The target is a DUF1330 domain-containing protein from unclassified Sphingobium, possibly one domain of a longer chain: MTIYIVSAMDKHDERLYAEYEADAHATFAGHDDIEILAISDHVRAIEGEPPGQRMVLIRAADEAAFDRWYHSPAYQAAKAKRLAASHARFTVMLD

The binder is a nanobody whose three variable loops, CDR1 to CDR3, do most of the touching. The starting design: QVQLVESGGGLVQAGGSLRLSCAASGFTSDIDLMAWYRQAPGKEREWVAAITISVGLTKYADSVKGRFTISRDNAKNTVYLQMNSLKPEDTAVYYCYVLSKRQYWGQGTQVTVSA

Predicted structure:
Amino acid sequence: MTIYIVSAMDKHDERLYAEYEADAHATFAGHDDIEILAISDHVRAIEGEPPGQRMVLIRAADEAAFDRWYHSPAYQAAKAKRLAASHARFTVMLD
Amino acid sequence: QVQLVESGGGLVQAGGSLRLSCAASGFTSDIDLMAWYRQAPGKEREWVAAITISVGLTKYADSVKGRFTISRDNAKNTVYLQMNSLKPEDTAVYYCYVLSKRQYWGQGTQVTVSA
Repeated sequence: MTIYIVSAMDKHDERLYAEYEADAHATFAGHDDIEILAISDHVRAIEGEPPGQRMVLIRAADEAAFDRWYHSPAYQAAKAKRLAASHARFTVMLD
Repeated sequence: QVQLVESGGGLVQAGGSLRLSCAASGFTSDIDLMAWYRQAPGKEREWVAAITISVGLTKYADSVKGRFTISRDNAKNTVYLQMNSLKPEDTAVYYCYVLSKRQYWGQGTQVTVSA
């Protein structure tokens, strides 16, 4: 069953974050069941507080598809750069 | 209206070269990165190369390292893929990809490498 992943974060090292983006993009090879639906550095709250400076919305074919990609060695290596380049607010699954 | 226009595909003999172009227009947000993918008949689409637009950092699939070069024209939202030392295994439809607020795919350009 299709699931959605929402991430919010504040970037503080743009160059290192760009390294993460290039590395993470390469990890989509072999994971056609993962899709970036939305990404923005200009998050505005309609109600409540803005959850972060940058948000990403991902669709996965199912939780197993997300787990295969997220826990892959290549993505985990890329994730280390993201965590060094930004303050992660949350990453949540809407299932 | 967002448009991705690919060009430069064609038929070439093994050992030859081609240069693909992808012109991106109609974007209202900054482009995070541009990339090339390819899909051979009966195979899954695979990533080939990417370039981050803000810093120009490039990354390549192992199968094309040393033969392909991704580059950009800073005055235009245009990315190129210079393909040298082409092999029959490089035969595929090549797709431009842009990440800007969301992901966008081009219609593809055919590259055919004959023995």

Both chains are numbered sequentially as shown. All structures and outcomes here are computed, not measured, so nothing below is an experimental finding about binding.

The starting design sits across a target surface with two characters. One is helical, with small alanines (A18, A22, A26) among acidic residues (E19, E21, D23) and H25. The other is a strand edge running from E35 to I39. In CDR1, the binder's D32 pairs with the target's R54 although E21, also negative, is close, and L33 packs against H25. In CDR2, T52 packs on A18 and A22, L57 on E19, and K59 forms a salt bridge with D23. In CDR3, Y97 packs on H25, L99 on I36 and I39, and Q103 on I36, while K101 forms a backbone-to-backbone hydrogen bond with I39. Framework residues Y37 and W47 add contacts to H25 and A26. This design is the first reference; each mutant is compared with the reference of its moment, and replaces it only if superior.

The first mutant carries L57R in CDR2 with Y97S and Q103M in CDR3. It is far inferior by the score, and the reference stays. Its predicted pose is too uncertain for new contacts to be read. In the reference these residues pack on E19, H25 and I36. Swapping tyrosine for serine removes an aromatic ring from H25, which may contribute, but the three mutations cannot be separated.

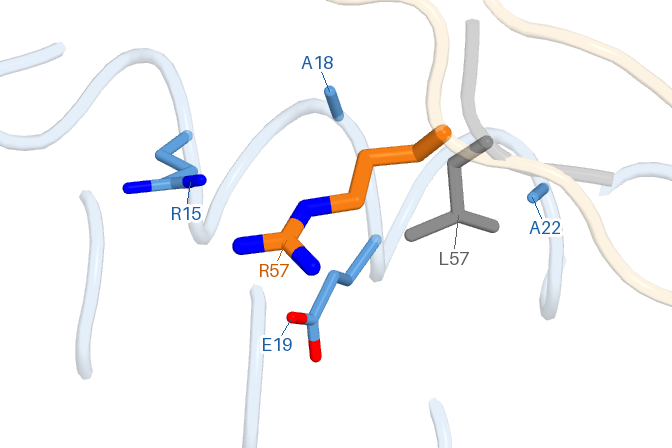
L57R beside the target's R15, A18, E19 and A22, with the old side chain gray, the new one orange and the target blue. Dashes in these pictures mark polar contacts in a single prediction; some don't hold up in repeat predictions, and the text doesn't count them.

The next mutant combines L33E and A35R in CDR1 with T52P in CDR2. By the score it falls far below the reference, which is kept. L33 packs on H25, A35 only grazes it, and T52 lies on A18 and A22. No reliable pose is predicted for the mutant. Placing charge where leucine and alanine sit probably costs nonpolar contact, though the proline could equally be at fault.

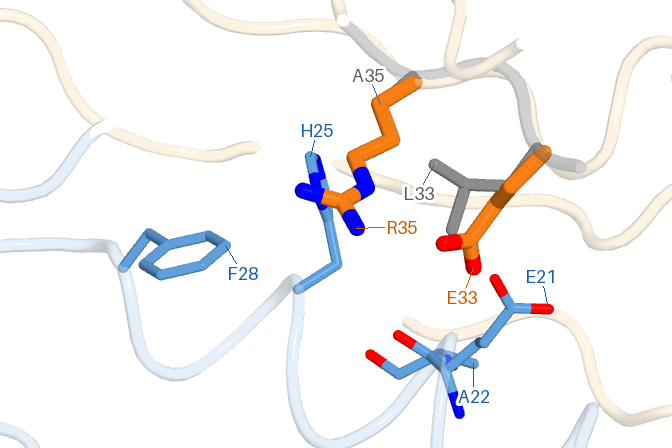
L33E and A35R laid onto the earlier design's pose, near the target's E21, A22, H25 and F28.

K59Y is tested alone, in CDR2. The mutant is far inferior, so the reference does not change. K59 packs on A22, D23 and A26 and forms a salt bridge with D23; the mutant's own contacts cannot be read with confidence. Tyrosine brings bulk but no positive charge, a likely handicap beside acidic residues.

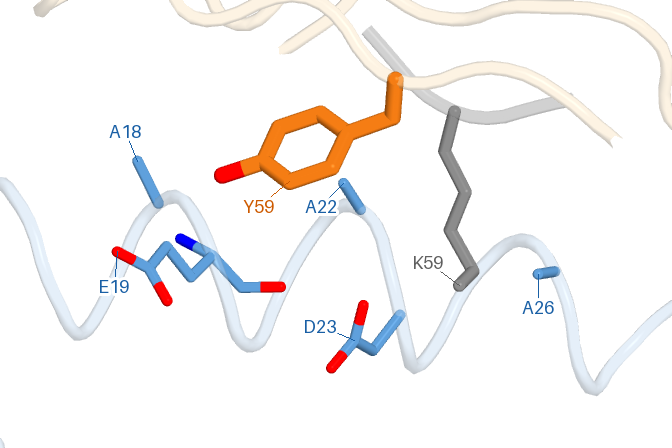
K59Y near the target's A18, E19, A22, D23 and A26.

Now D30N in CDR1 is paired with T52V in CDR2. This mutant is superior by the score and becomes the reference. Residue 30 has no lasting target contact before or after. Valine at 52 packs on A18 and A22 just as threonine did, and being wholly nonpolar it plausibly suits those alanines better. Elsewhere, K59 gains a salt bridge with E19, and Q103 packs on E35 and hydrogen-bonds through its side chain to the backbone of I36. The pair is tested together, so neither mutation earns sole credit.

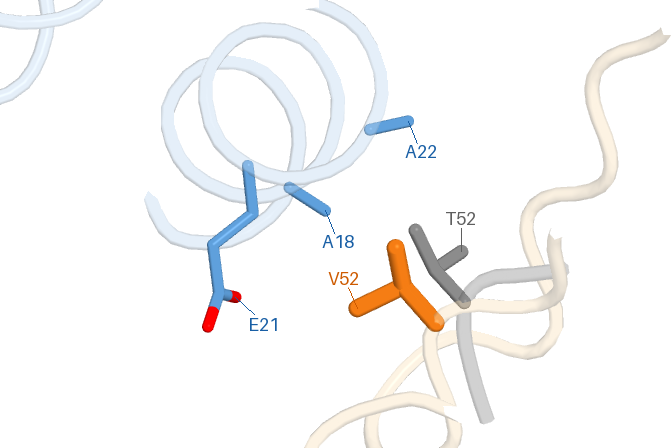
T52V beside the target's A18, E21 and A22.

D32A removes the acidic side chain from CDR1. The result is inferior, and D32 remains in the reference. Alanine escapes the like charge of E21 but barely meets it, and the salt bridge with R54 is gone. L99 also stops packing on I36, and Q103 on E35, while Y37 and W47 gain contact with H25. Losing the attraction to R54 probably outweighs the relief from E21.

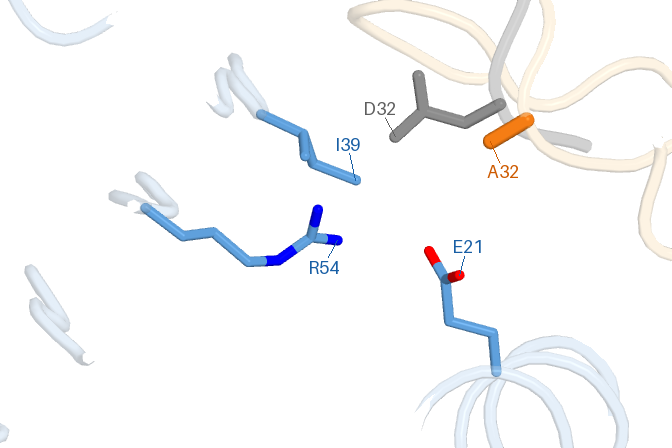
D32A near the target's E21, I39 and R54.

L33R in CDR1 and L57M in CDR2 come together. The mutant scores far below the reference and is not carried forward. L33 packs on H25, while L57 lies against R15, A18 and E19. With no dependable pose, what replaces those contacts is unknown. Arginine gives up a nonpolar side chain for a charged one, a plausible cost, but the share due to L57M is unresolved.

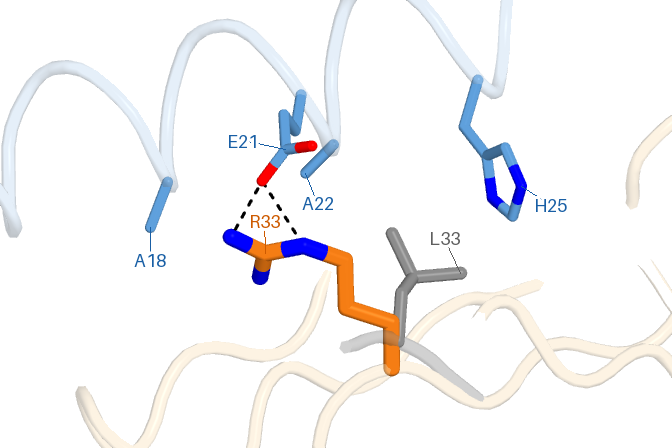
L33R near the target's A18, E21, A22 and H25.

K59Y returns, this time in the newer reference. It is again far inferior, and lysine stays. K59 now forms salt bridges with both E19 and D23 and packs on A22, despite sitting near the like-charged K81. The tyrosine mutant has no trustworthy pose. The likely reason is unchanged: a neutral ring cannot replace a positive charge between two acids.

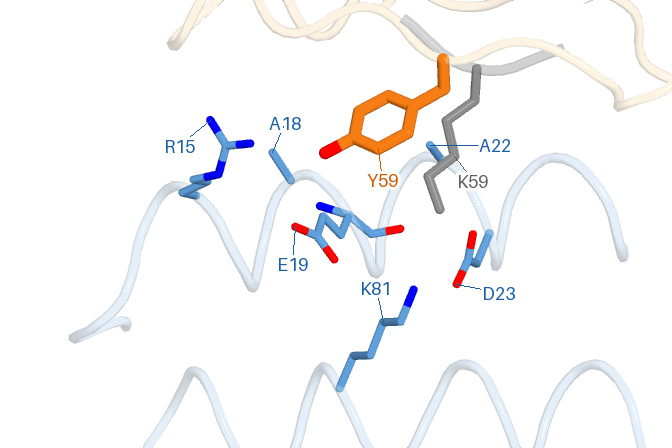
K59Y in the newer reference, near the target's R15, A18, E19, A22, D23 and K81.

K101R exchanges one positively charged CDR3 residue for another. By the score it is level with the reference, which is retained. The backbone-to-backbone hydrogen bond with I39 persists. Since that contact does not depend on the side chain, the indifference is understandable.

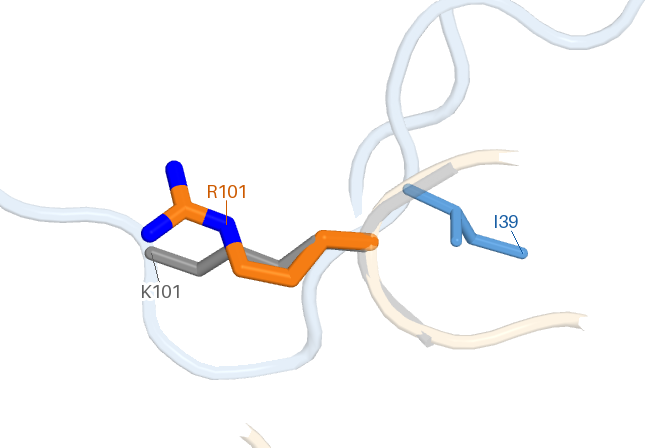
K101R beside the target's I39.

V52S puts a small polar residue into CDR2. The mutant is far inferior, and valine stays. V52 packs on A18 and A22; serine only grazes A18. K59 also loses its salt bridge with E19, and L57 its packing on A18, while L33, K59 and L99 pick up packing on A22, D23 and H25 respectively. Serine is probably too small to fill the space that valine, and threonine before it, occupies.

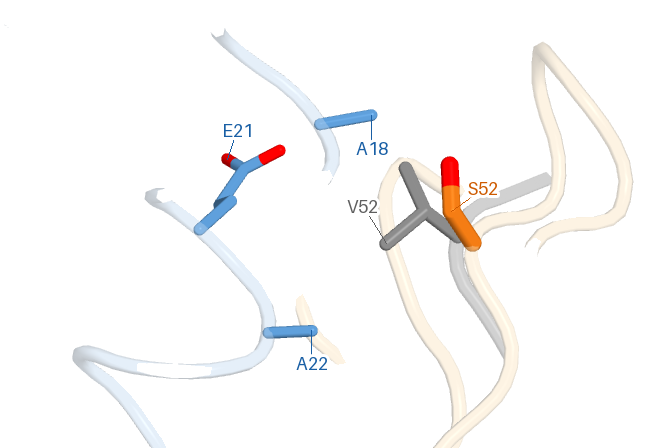
V52S near the target's A18, E21 and A22.

V55I in CDR2 is joined by R102N in CDR3. Together they are inferior, and the reference holds. Isoleucine packs on R15 and now A18, but residue 55 loses its backbone hydrogen bond to R15. Asparagine's side chain hydrogen-bonds to the backbone of L37, where arginine merely grazed the strand. Meanwhile Q103 loses its hydrogen bond to the backbone of I36. The lost hydrogen bonds may outweigh the gains, but the contacts do not show which mutation is responsible.

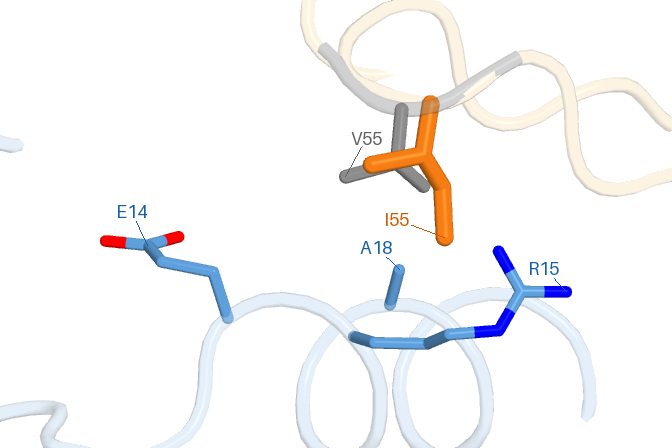
V55I near the target's E14, R15 and A18.

L57I in CDR2 accompanies L99G in CDR3. The mutant is far inferior, leaving the reference in place. L57 packs on R15, A18 and E19, and L99 on I36 and I39. The new pose is too doubtful to interpret. Glycine has no side chain to offer the two isoleucines, a probable loss, although L57I is not tested separately.

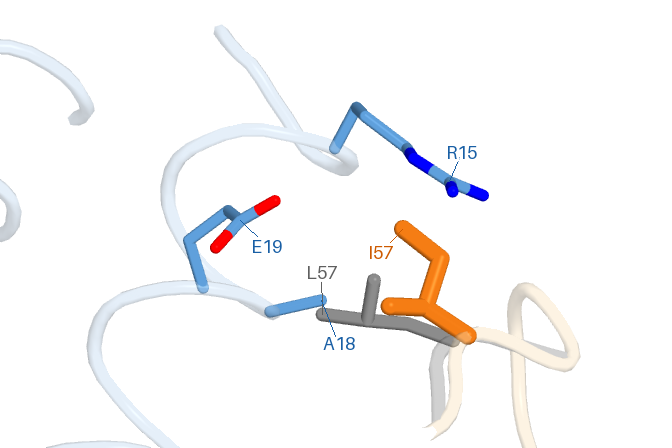
L57I laid onto the earlier design's pose, near the target's R15, A18 and E19.

D32E lengthens the acidic CDR1 side chain while keeping its charge. This mutant is superior and becomes the reference. E32 keeps the salt bridge with R54 and remains close to E21, with D41 now a second like-charged neighbor. The extra length may suit the pairing with R54, but the listed contacts alone do not account for the gain.

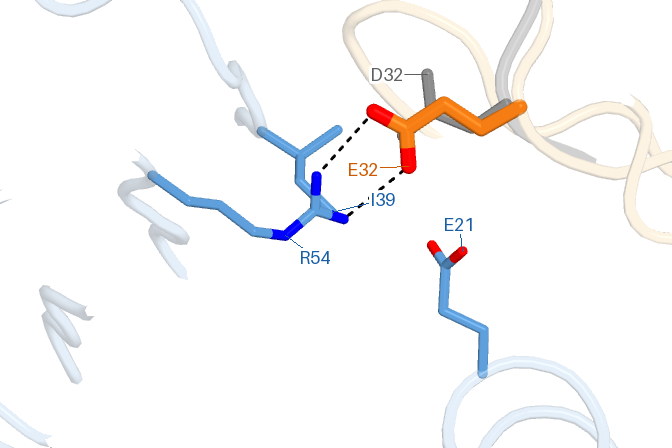
D32E near the target's E21, I39 and R54.

K59G in CDR2 and Q103R in CDR3 form the next mutant. It is far inferior by the score, and neither mutation is kept. K59 bridges E19 and D23 and packs on A22; Q103 packs on E35 and its side chain hydrogen-bonds to the backbone of I36. The mutant's pose is unreliable. Glycine removes both the charge and the reach of lysine, a likely penalty, while the effect of Q103R remains unknown.

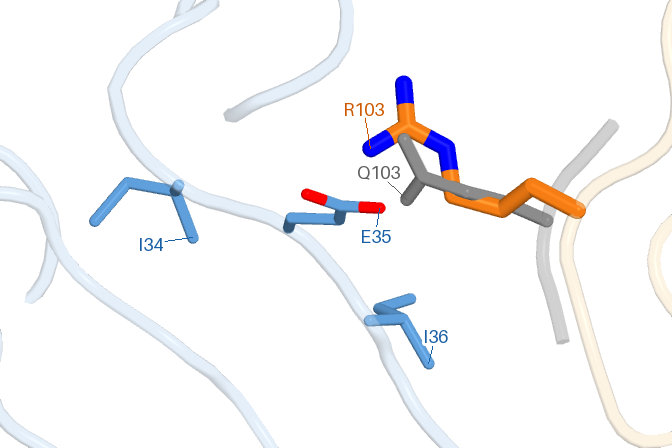
Q103R near the target's I34, E35 and I36.

E32T in CDR1 is combined with K101Y and R102L in CDR3. The outcome is far inferior, so the reference survives. Threonine barely meets E21 and R54, ending one salt bridge; leucine at 102 only brushes L37 and A38, ending another with E35. Y101 packs on A38 and S40 and keeps the backbone hydrogen bond with I39. Losing two charge pairings probably costs more than the tyrosine adds, though the three mutations are not separated.

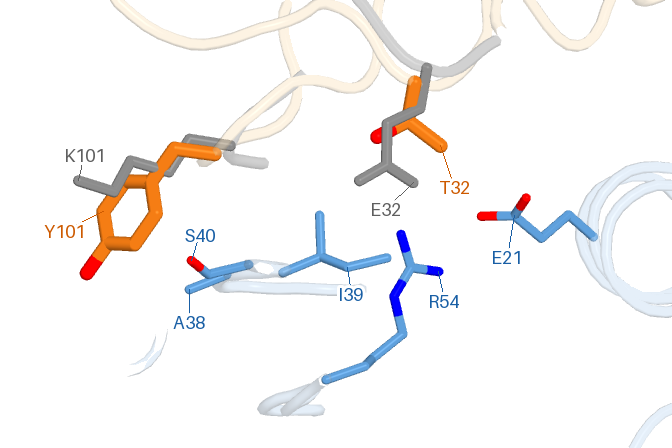
E32T and K101Y near the target's E21, A38, I39, S40 and R54.

K59N places a shorter, neutral polar residue in CDR2. It is inferior, and lysine is retained. Asparagine barely reaches A22 and D23, and both salt bridges vanish. Escaping K81's like charge does not compensate. Lost charge and reach together offer the simplest explanation.

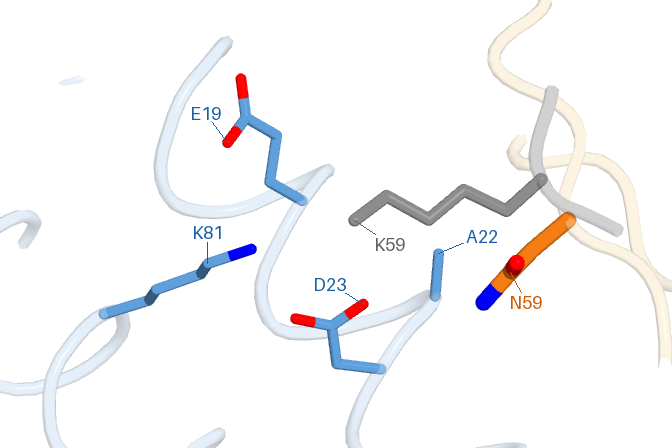
K59N near the target's E19, A22, D23 and K81.

T28S in CDR1 joins I53N and T58I in CDR2. The mutant is superior and becomes the reference. None of the three positions has a lasting target contact before or after, so the interface does not explain the gain, and no single mutation can be credited.

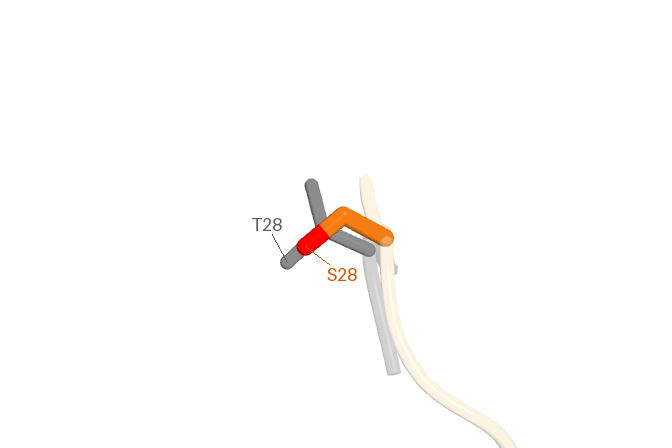
T28S in CDR1, with no target residue close enough to be drawn.

That reference is the overall best, far superior to the starting design by the score. It carries T28S, D30N, D32E, T52V, I53N and T58I: QVQLVESGGGLVQAGGSLRLSCAASGFSSNIELMAWYRQAPGKEREWVAAIVNSVGLIKYADSVKGRFTISRDNAKNTVYLQMNSLKPEDTAVYYCYVLSKRQYWGQGTQVTVSA

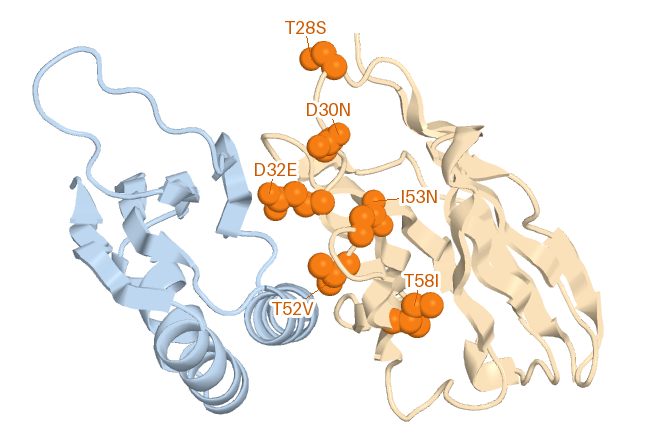
The whole final complex, with the target pale blue, the binder pale orange and the side chains that differ from the start as orange spheres.

For this target, the predictions favor a binder that matches both characters of the surface. Position 59 is the clearest case: keep a long, positive lysine facing E19 and D23, since tyrosine and asparagine each fail alone. Position 32 wants an acid to pair with R54; glutamate is preferred to aspartate, and alanine is worse. Position 52 needs a compact side chain that still fills the space over A18 and A22: valine serves, serine does not, and valine's advantage over threonine is only suggested, because D30N came with it.

Other lessons are more tentative. L33, L57, Y97, L99 and Q103 all make contacts worth preserving, and every mutant that alters them is far inferior, but always in combination. Leucines at 33, 57 and 99, an aromatic at 97 and glutamine at 103 are therefore the cautious choices. At 101, lysine and arginine are interchangeable by the score, while R102 is worth keeping for its salt bridge with E35. Avoid stripping charge from positions 32 and 59, or shrinking residue 52 to serine. Finally, positions away from the interface can still matter to the score, for reasons the contacts do not reveal.